The target is an HTH marR-type domain-containing protein from Sphingomonas.

Target sequence: MSRKKQDPADTEQPGDPIAAPGSIEELMCARAEADHRASVESIIRVREARGKFMPENWFSDPAWDILLRLYQAYLDGLERTVGDLGSFASTSPATTIRWLDVLTARGWIHRRRDERDQRRVFITLSEEGAEQMRECFEQMRKIC

Starting minibinder: MRPVEEMSDEELDEEAEETERELMESDDPADLRLWLRFMMILDLLEASGSGSMARLRRELRELIEAFRRRRAAQ

Predicted starting complex, target first:
């Protein structure tokens, strides 16, 4: 049992324009992911700018911040640690863990402890969590 | 309880904040899906210029109405 050298969710580079879809559905999924990647980045940038200039209390949505970053990582074939997510949400480690517990119980995220460094825990969206985020961003695209 | 269509934009924003808070605290999976929609719309409203505001506020009213219907059915 070896640690995977490649991200198992990504045999192709994200954003590779020569990823040749074999069907119309595959072409549409690739285009939707590229659109969502730009959208999630924009939302994150606005929220980061807002947090820099505003008092923190009334813009602190830790669970939403966590989900945005997990969806960004999902689209890029990356994993985030608990520490990464705490930094993004500008919140205490205890608050971060509490929301991760909630999202885990709801089946929207998975946790995996790093076998090489037990202090690190990786977080990814589950299939259901990724589907919910995809639906959310697709509905936003139709509104805008 | 006042009809959502009669609310001013400020009243709508206050109602949306309370509704979002209640949705976030819910154990019901359908409420969490509705919460996602709320968070997205609220972010878009803060980022938008005037071109999309009316459409986004209609979406917000519909989401609040959906939440009220779910609570009335409990």
């Amino acid at each position: 049992m070896s640690r995977k050298k490649q991200d198992p969710a990504d045999t192709e580079q994200p954003g590779d324009p020569i990823a040749a879809p074999g069907s119309i559905e595959e072409l549409m999924c690739a285009r939707a992911e590229a659109d969502h990647r730009a959208s999630v980045e924009s939302i994150i940038r606005v929220r980061e700018a807002r947090g820099k200039f505003m008092p923190e209390n009334w813009f602190s949505d830790p669970a939403w911040d966590i989900l945005l970053r997990l969806y960004q990582a999902y689209l890029d074939g990356l994993e985030r640690t608990v520490g990464d997510l705490g930094s993004f949400a500008s919140t205490s480690p205890a608050t971060t863990i509490r929301w991760l517990d909630v999202l885990t119980a709801r089946g929207w995220i998975h946790r995996r402890r790093d076998e090489r460094d037990q202090r690190r825990v990786f977080i990814t969206l589950s299939e259901e969590g990724a589907e919910q985020m995809r639906e959310c961003f697709e509905q936003m695209r139709k509104i805008c | 309880m006042r009809p959502v269509e009669e609310m001013s934009d400020e009243e709508l924003d206050e109602e949306a904040e309370e509704t979002e808070r209640e949705l976030m605290e819910s154990d019901d999976p359908a409420d969490l899906r509705l919460w996602l929609r709320f968070m997205m719309i609220l972010d878009l409203l803060e980022a938008s210029g005037s071109g999309s505001m009316a459409r986004l506020r209609r979406e917000l009213r519909e989401l609040i109405e959906a939440f009220r219907r779910r609570r009335a059915a409990q």

Every structure and binding outcome described here is a computed prediction rather than a measurement.

## Mutant 1: R33D/L44K/E46M

In the binder's second helix, R33 rests against the target's Q132, L44 packs on M140, and E46 forms a salt bridge with R50. Replacing all three gives a mutant that scores far below the starting design, with no reliable pose. Putting a charge beside greasy M140 and removing a salt bridge could both hurt, but their effects cannot be separated.

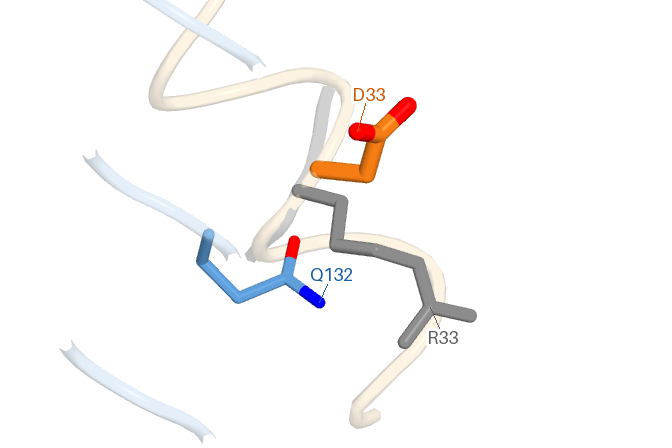
R33D near the target's Q132, overlaid on the earlier pose, with the old side chain gray, the new one orange and the target blue. Dashes in these pictures mark polar contacts in a single prediction; the text counts only contacts that most of the models share.

## Mutant 2: W35Y/M40A/R55L

On binder helix 2, W35 touches the target's A63, W64 and L67, while M40 lies against I43, W64, C136, F137 and M140. On helix 3, R55 hydrogen-bonds to the backbone of the target's I143. The mutant scores far below the start and cannot be placed confidently. Alanine may leave a hydrophobic hollow unfilled, and leucine cannot make arginine's hydrogen bond.

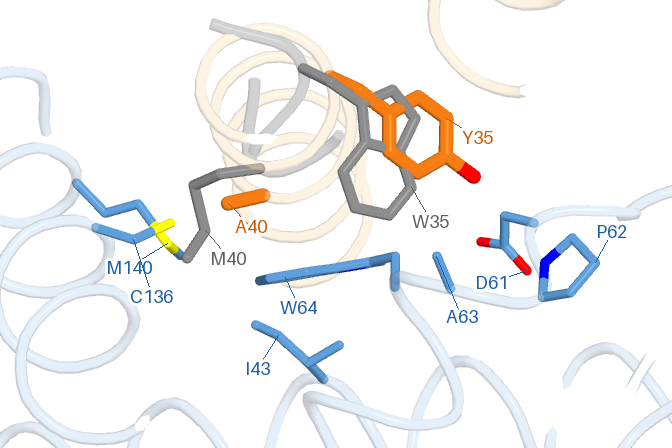
M40A and W35Y with target residues including A63, W64, C136 and M140.

## Mutant 3: L36V/D43Q

The binder's L36 nestles among the target's W64, W108, Q132, M133 and C136. Two turns along, D43 forms salt bridges with R47 and R50 and a hydrogen bond with W64. This pair of replacements also scores far below the start, leaving the pose uncertain. Glutamine gives up the negative charge, and β-branched valine suits helices less well than leucine, so either could contribute.

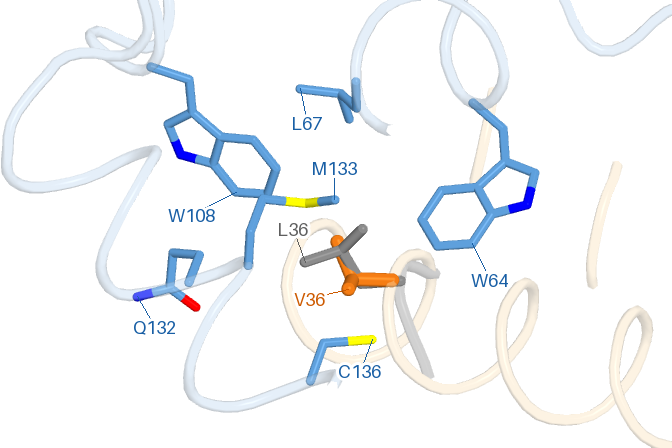
L36V overlaid on the earlier pose, among the target's W64, W108, M133 and C136.

## Mutant 4: E20A/W35Y

E20, on binder helix 1, sits close to the target's similarly charged D61, and W35 lies on A63, W64 and L67. The mutant scores far above the start, and both replacements go forward as the current lead.

A20 only grazes the target's F59. Y35 packs on W64 and hydrogen-bonds to its backbone, while the binder's L32 loses contact with R106. Relief of charge repulsion is a plausible reason, though this mutant alone cannot divide the credit.

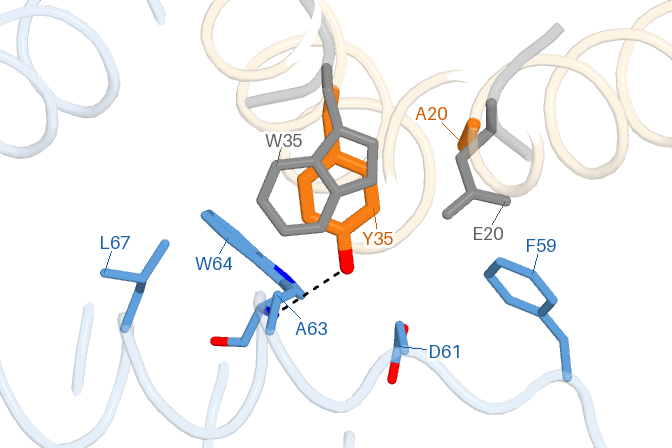
W35Y and E20A beside the target's F59, D61, A63, W64 and L67.

## Mutant 5: E17Y

The binder's E17, on helix 1, just brushes F59 in a target loop. With tyrosine there, the mutant scores level with the current lead, which is kept. Y17 does pack on F59, but an extra contact at this apparently peripheral spot brings no clear benefit.

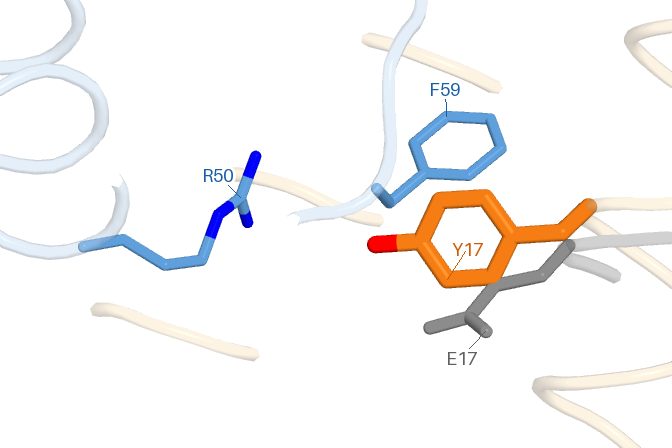
E17Y with the target's R50 and F59.

## Mutant 6: M39E

M39, in the middle of binder helix 2, lies across the target's F59, D61 and W64. Glutamate here scores far below the current lead. E39 still touches W64 but brings a negative charge close to D61. Elsewhere, the binder's L32 regains R106 and D43 packs less against R47. The likely cost is trading hydrophobic packing for repulsion, the kind of pairing that E20A removes.

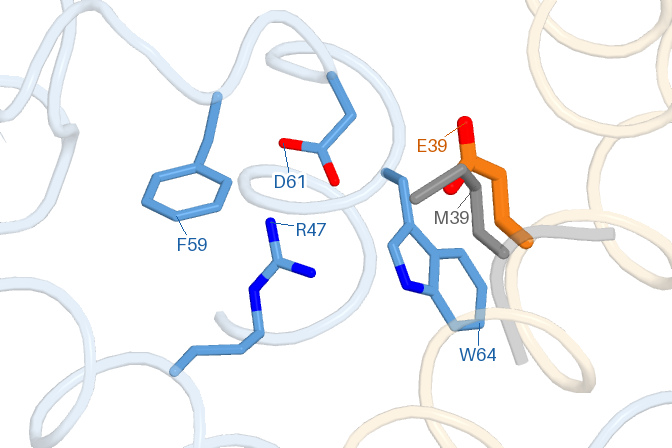
M39E near the target's R47, F59, D61 and W64.

## Mutant 7: E25D/M40G/A47R

The binder's E25 skims the target's W99, M40 fills the hydrophobic patch between W64 and M140, and A47 touches V46. Together, the replacements score far below the current lead and yield no dependable complex. Glycine would empty that patch and loosen the helix, while a bulky arginine could be unwelcome near the target's R47 and R50.

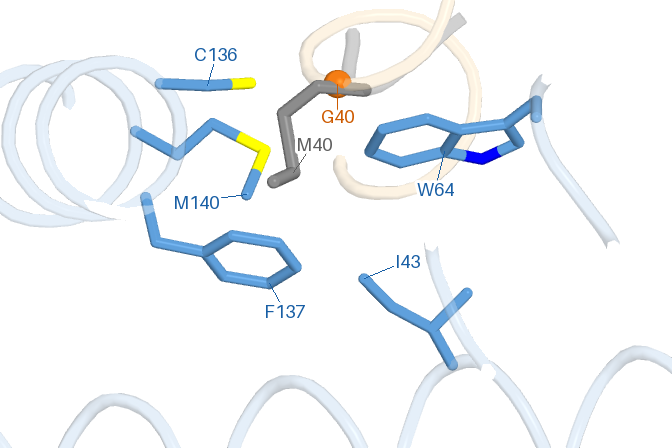
M40G facing the target's I43, W64, C136, F137 and M140.

## Mutant 8: L36Y

This replacement changes only the binder leucine enclosed by the target's W64, W108, Q132, M133 and C136. It scores far below the current lead, and no convincing pose emerges. The pocket probably has too little room for a rigid aromatic ring.

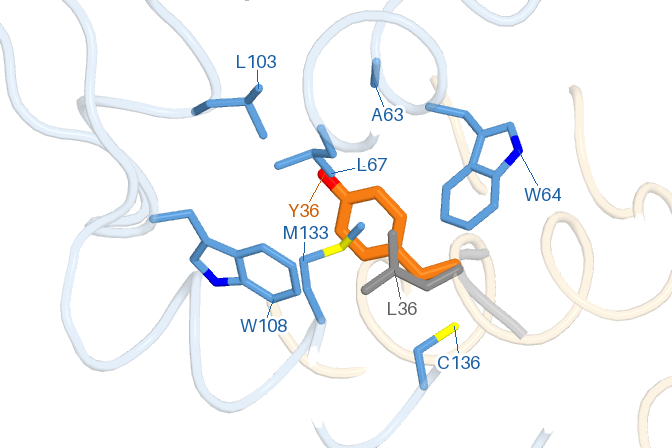
L36Y overlaid on the earlier pose, with target residues including W64, L67, W108 and M133.

## Mutant 9: R21E/L32I/R55E

Each binder helix receives a replacement: R21 leans on the target's F59, L32 on W108, and R55 on I143, whose backbone it also hydrogen-bonds. The result scores far below the current lead, without a trustworthy placement. Glutamate cannot donate that hydrogen bond, and E21 adds negative charge in the neighborhood of the target's D61. Isoleucine's different shape may matter too.

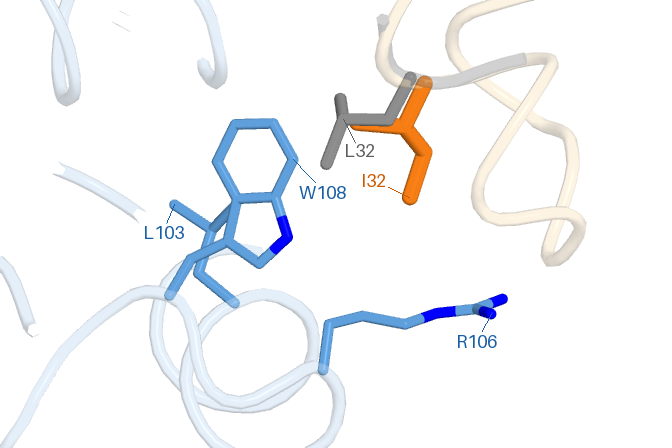
L32I beside the target's L103, R106 and W108.

## Mutant 10: D43Q

The binder's D43, which pairs with the target's R47 and R50 and hydrogen-bonds to W64, is now replaced on its own. The mutant scores below the current lead.

Q43 hydrogen-bonds to R47 and W64 and reaches F59, but both salt bridges are gone. The binder's L42 picks up the target's W58, while its A47 leaves V46. Neutral hydrogen bonds seem an incomplete substitute for a carboxylate beside these arginines.

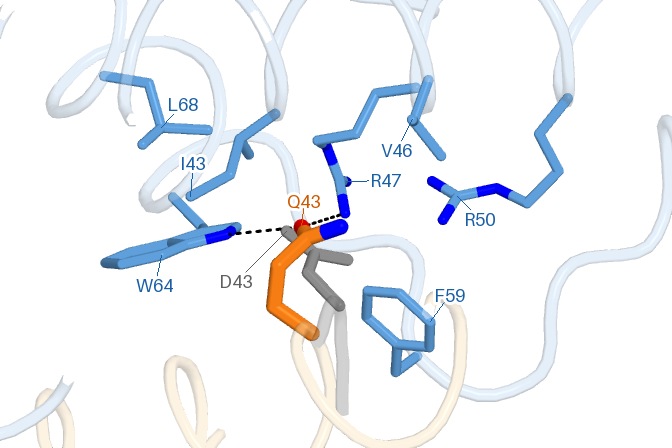
D43Q with target residues including R47, R50, F59 and W64.

## Mutant 11: L32Y

Near the start of binder helix 2, L32 packs against the target's W108. Tyrosine in its place scores far below the current lead, and the binder finds no well-defined position. The larger, polar-tipped ring probably fits poorly in the corner formed by the target's L103, R106 and W108.

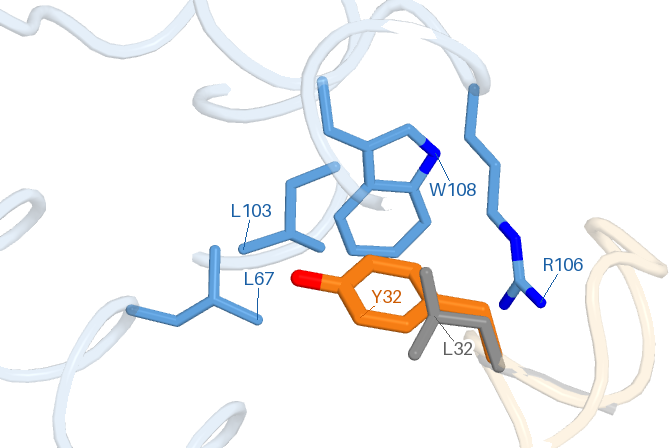
L32Y overlaid on the earlier pose, near the target's L67, L103, R106 and W108.

## Mutant 12: M24V

M24, toward the end of binder helix 1, contacts the target's A63 and W99. The valine mutant scores above the current lead and takes its place.

V24 keeps only the W99 contact. Its neighbor E25 gains a salt bridge with the target's R98, and M39 moves off D61. A shorter hydrophobic side chain may let this end of the helix settle more comfortably against the target.

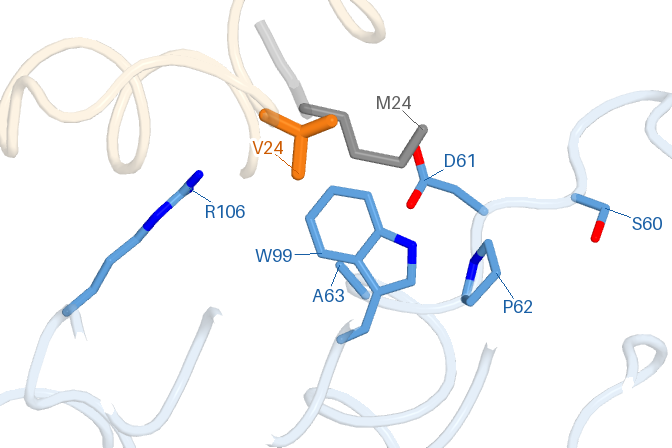
M24V with target residues including D61, A63, W99 and R106.

## Mutant 13: E25M/Y35V/M39I

In the current lead, E25 pairs with the target's R98 and touches W99. Y35 packs on D61, A63 and W64, with hydrogen bonds to D61 and the W64 backbone, and M39 also covers W64. The mutant scores far below the lead, its binding mode unresolved. Losing the aromatic ring and placing two β-branched residues a turn apart may spoil the surface that meets W64.

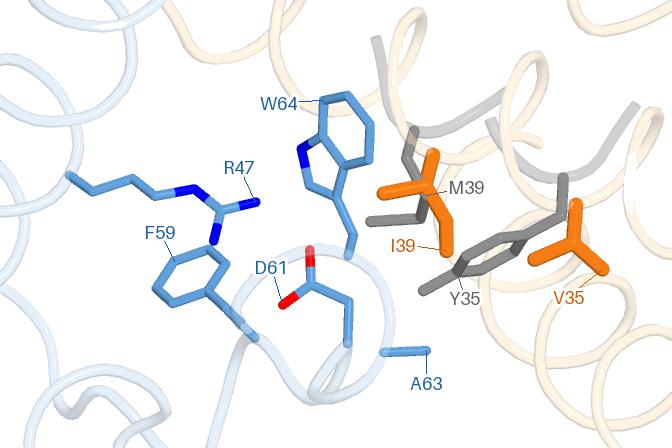
M39I and Y35V around the target's F59, D61, A63 and W64.

## Mutant 14: E17Q/E46T

The binder's E17 now rests on the target's F59, while E46 packs on V46 and forms a salt bridge with R50. This mutant scores about even with the current lead and is not adopted.

Q17 stays on F59, and T46 hardly reaches V46 or R50. The binder's R21 and M39 gain contacts with F59 and D61, respectively. The E46 salt bridge appears dispensable, unless those gains mask its loss.

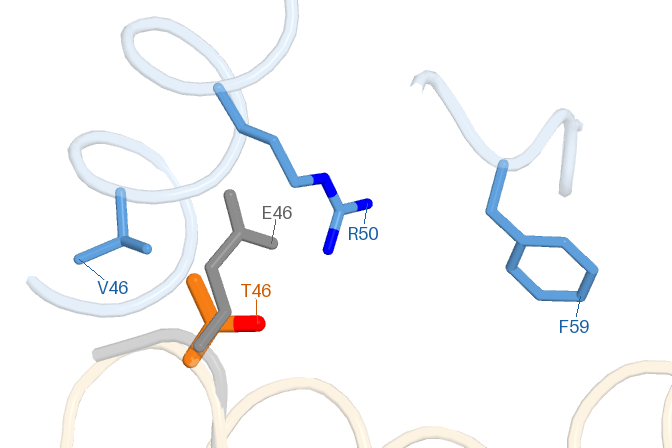
E46T near the target's V46, R50 and F59.

## Mutant 15: V24T/L36D

Both binder residues face tryptophans: V24 touches the target's W99, and L36 occupies the pocket lined by W64 and W108. The mutant scores far below the current lead, with no credible docked structure. Burying aspartate in a largely nonpolar pocket is the likelier problem, although threonine's hydroxyl may add to it.

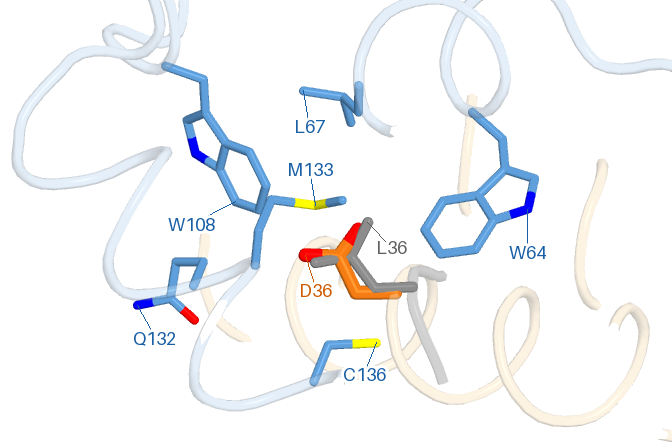
L36D overlaid on the earlier pose, among the target's W64, W108, M133 and C136.

## Mutant 16: R33I/D43M

On binder helix 2, R33 contacts the target's Q132, and D43 makes its polar links to R47, R50 and W64. These hydrophobic replacements score far below the current lead and leave the arrangement of the complex in doubt. Methionine gives up the charge, as glutamine does, and also most of the capacity to hydrogen-bond. R33I may share responsibility.

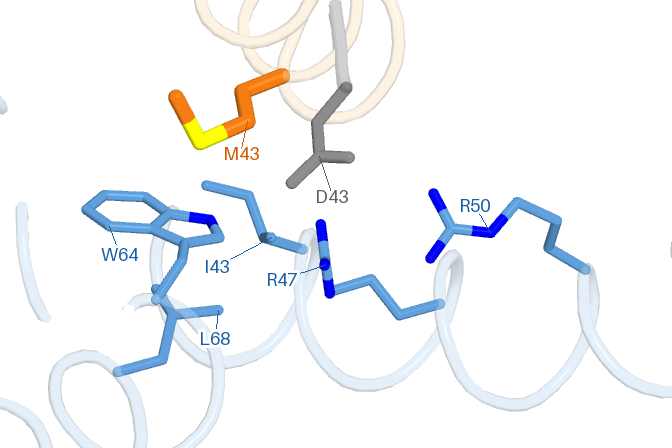
D43M with the target's I43, R47, R50, W64 and L68.

## Mutant 17: Y35W

The binder's Y35, which lies on the target's D61, A63 and W64, returns to the original tryptophan. The mutant scores on a par with the current lead, so tyrosine stays.

W35 keeps a hydrogen bond to D61 and adds packing on L67, but lacks the bond to the W64 backbone. M39 touches D61 again. Either ring seems to serve, which suggests that E20A supplies most of the gain in mutant 4.

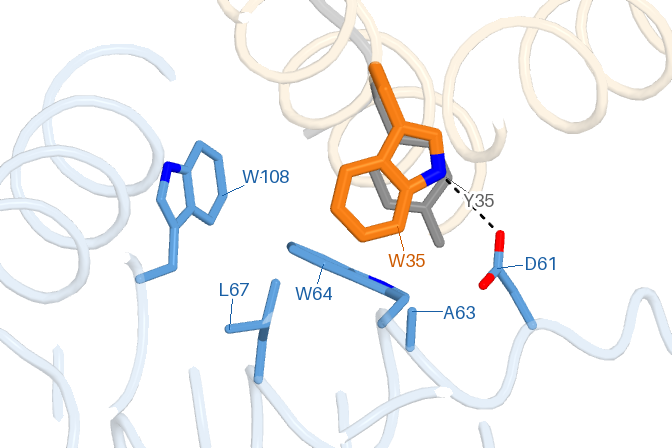
Y35W beside the target's D61, A63, W64, L67 and W108.

## Mutant 18: E25L/L36A/M40L

The binder's E25 contacts the target's R98 and W99, L36 sits in the pocket by W64 and W108, and M40 spans I43, W64, C136, F137 and M140. The mutant scores above the current lead, and all three replacements are kept.

L25 only glances off W99 and R106, A36 retains both tryptophans, and L40 keeps methionine's partners except the target's I43. The binder's L32, R37 and M39 gain contacts with L103, C136 and D61, respectively. Against this, Y35 lets go of D61, and the salt bridges from E25 to R98 and D43 to R50 disappear. Small, helix-friendly alanine may let helix 2 reseat while leucine keeps the neighboring patch filled, but no replacement can be credited individually.

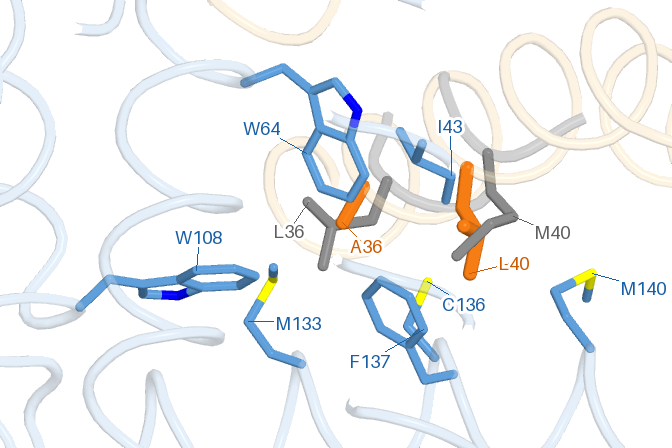
M40L and L36A with target residues including W64, W108, C136, F137 and M140.

## What the target wants

Mutant 18 is the best design overall. It carries E20A/M24V/E25L/W35Y/L36A/M40L and scores far above the start, with a confidently modelled interface.

Final minibinder: MRPVEEMSDEELDEEAEETARELVLSDDPADLRLYARFMLILDLLEASGSGSMARLRRELRELIEAFRRRRAAQ

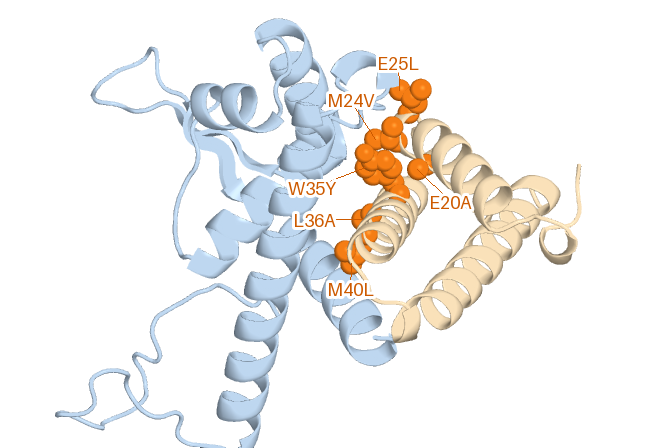
The final complex, with the target pale blue, the binder pale orange and the side chains that differ from the start as orange spheres.

The predictions favor a hydrophobic face on binder helix 2, centered on the target's W64. They suggest leucine at binder position 32 against W108, tyrosine or tryptophan at 35, and methionine at 39. Position 36 takes leucine, or alanine in the final combination, while 40 suits leucine or methionine against C136, F137 and M140. L44 extends this face onto M140.

Among polar contacts, the models prefer aspartate at binder position 43, meeting the target's R47 and W64. R55 retains its hydrogen bond to the backbone of I143, though it is never tested alone. On helix 1, they favor a small neutral residue at 20 and valine at 24 against W99. Binder positions 17 and 46 appear more tolerant.

The predictions argue against acidic side chains near the target's D61, tyrosine at binder positions 32 or 36, and neutralizing D43. Valine or aspartate at 36 and alanine or glycine at 40 also look risky, although they appear only alongside other replacements.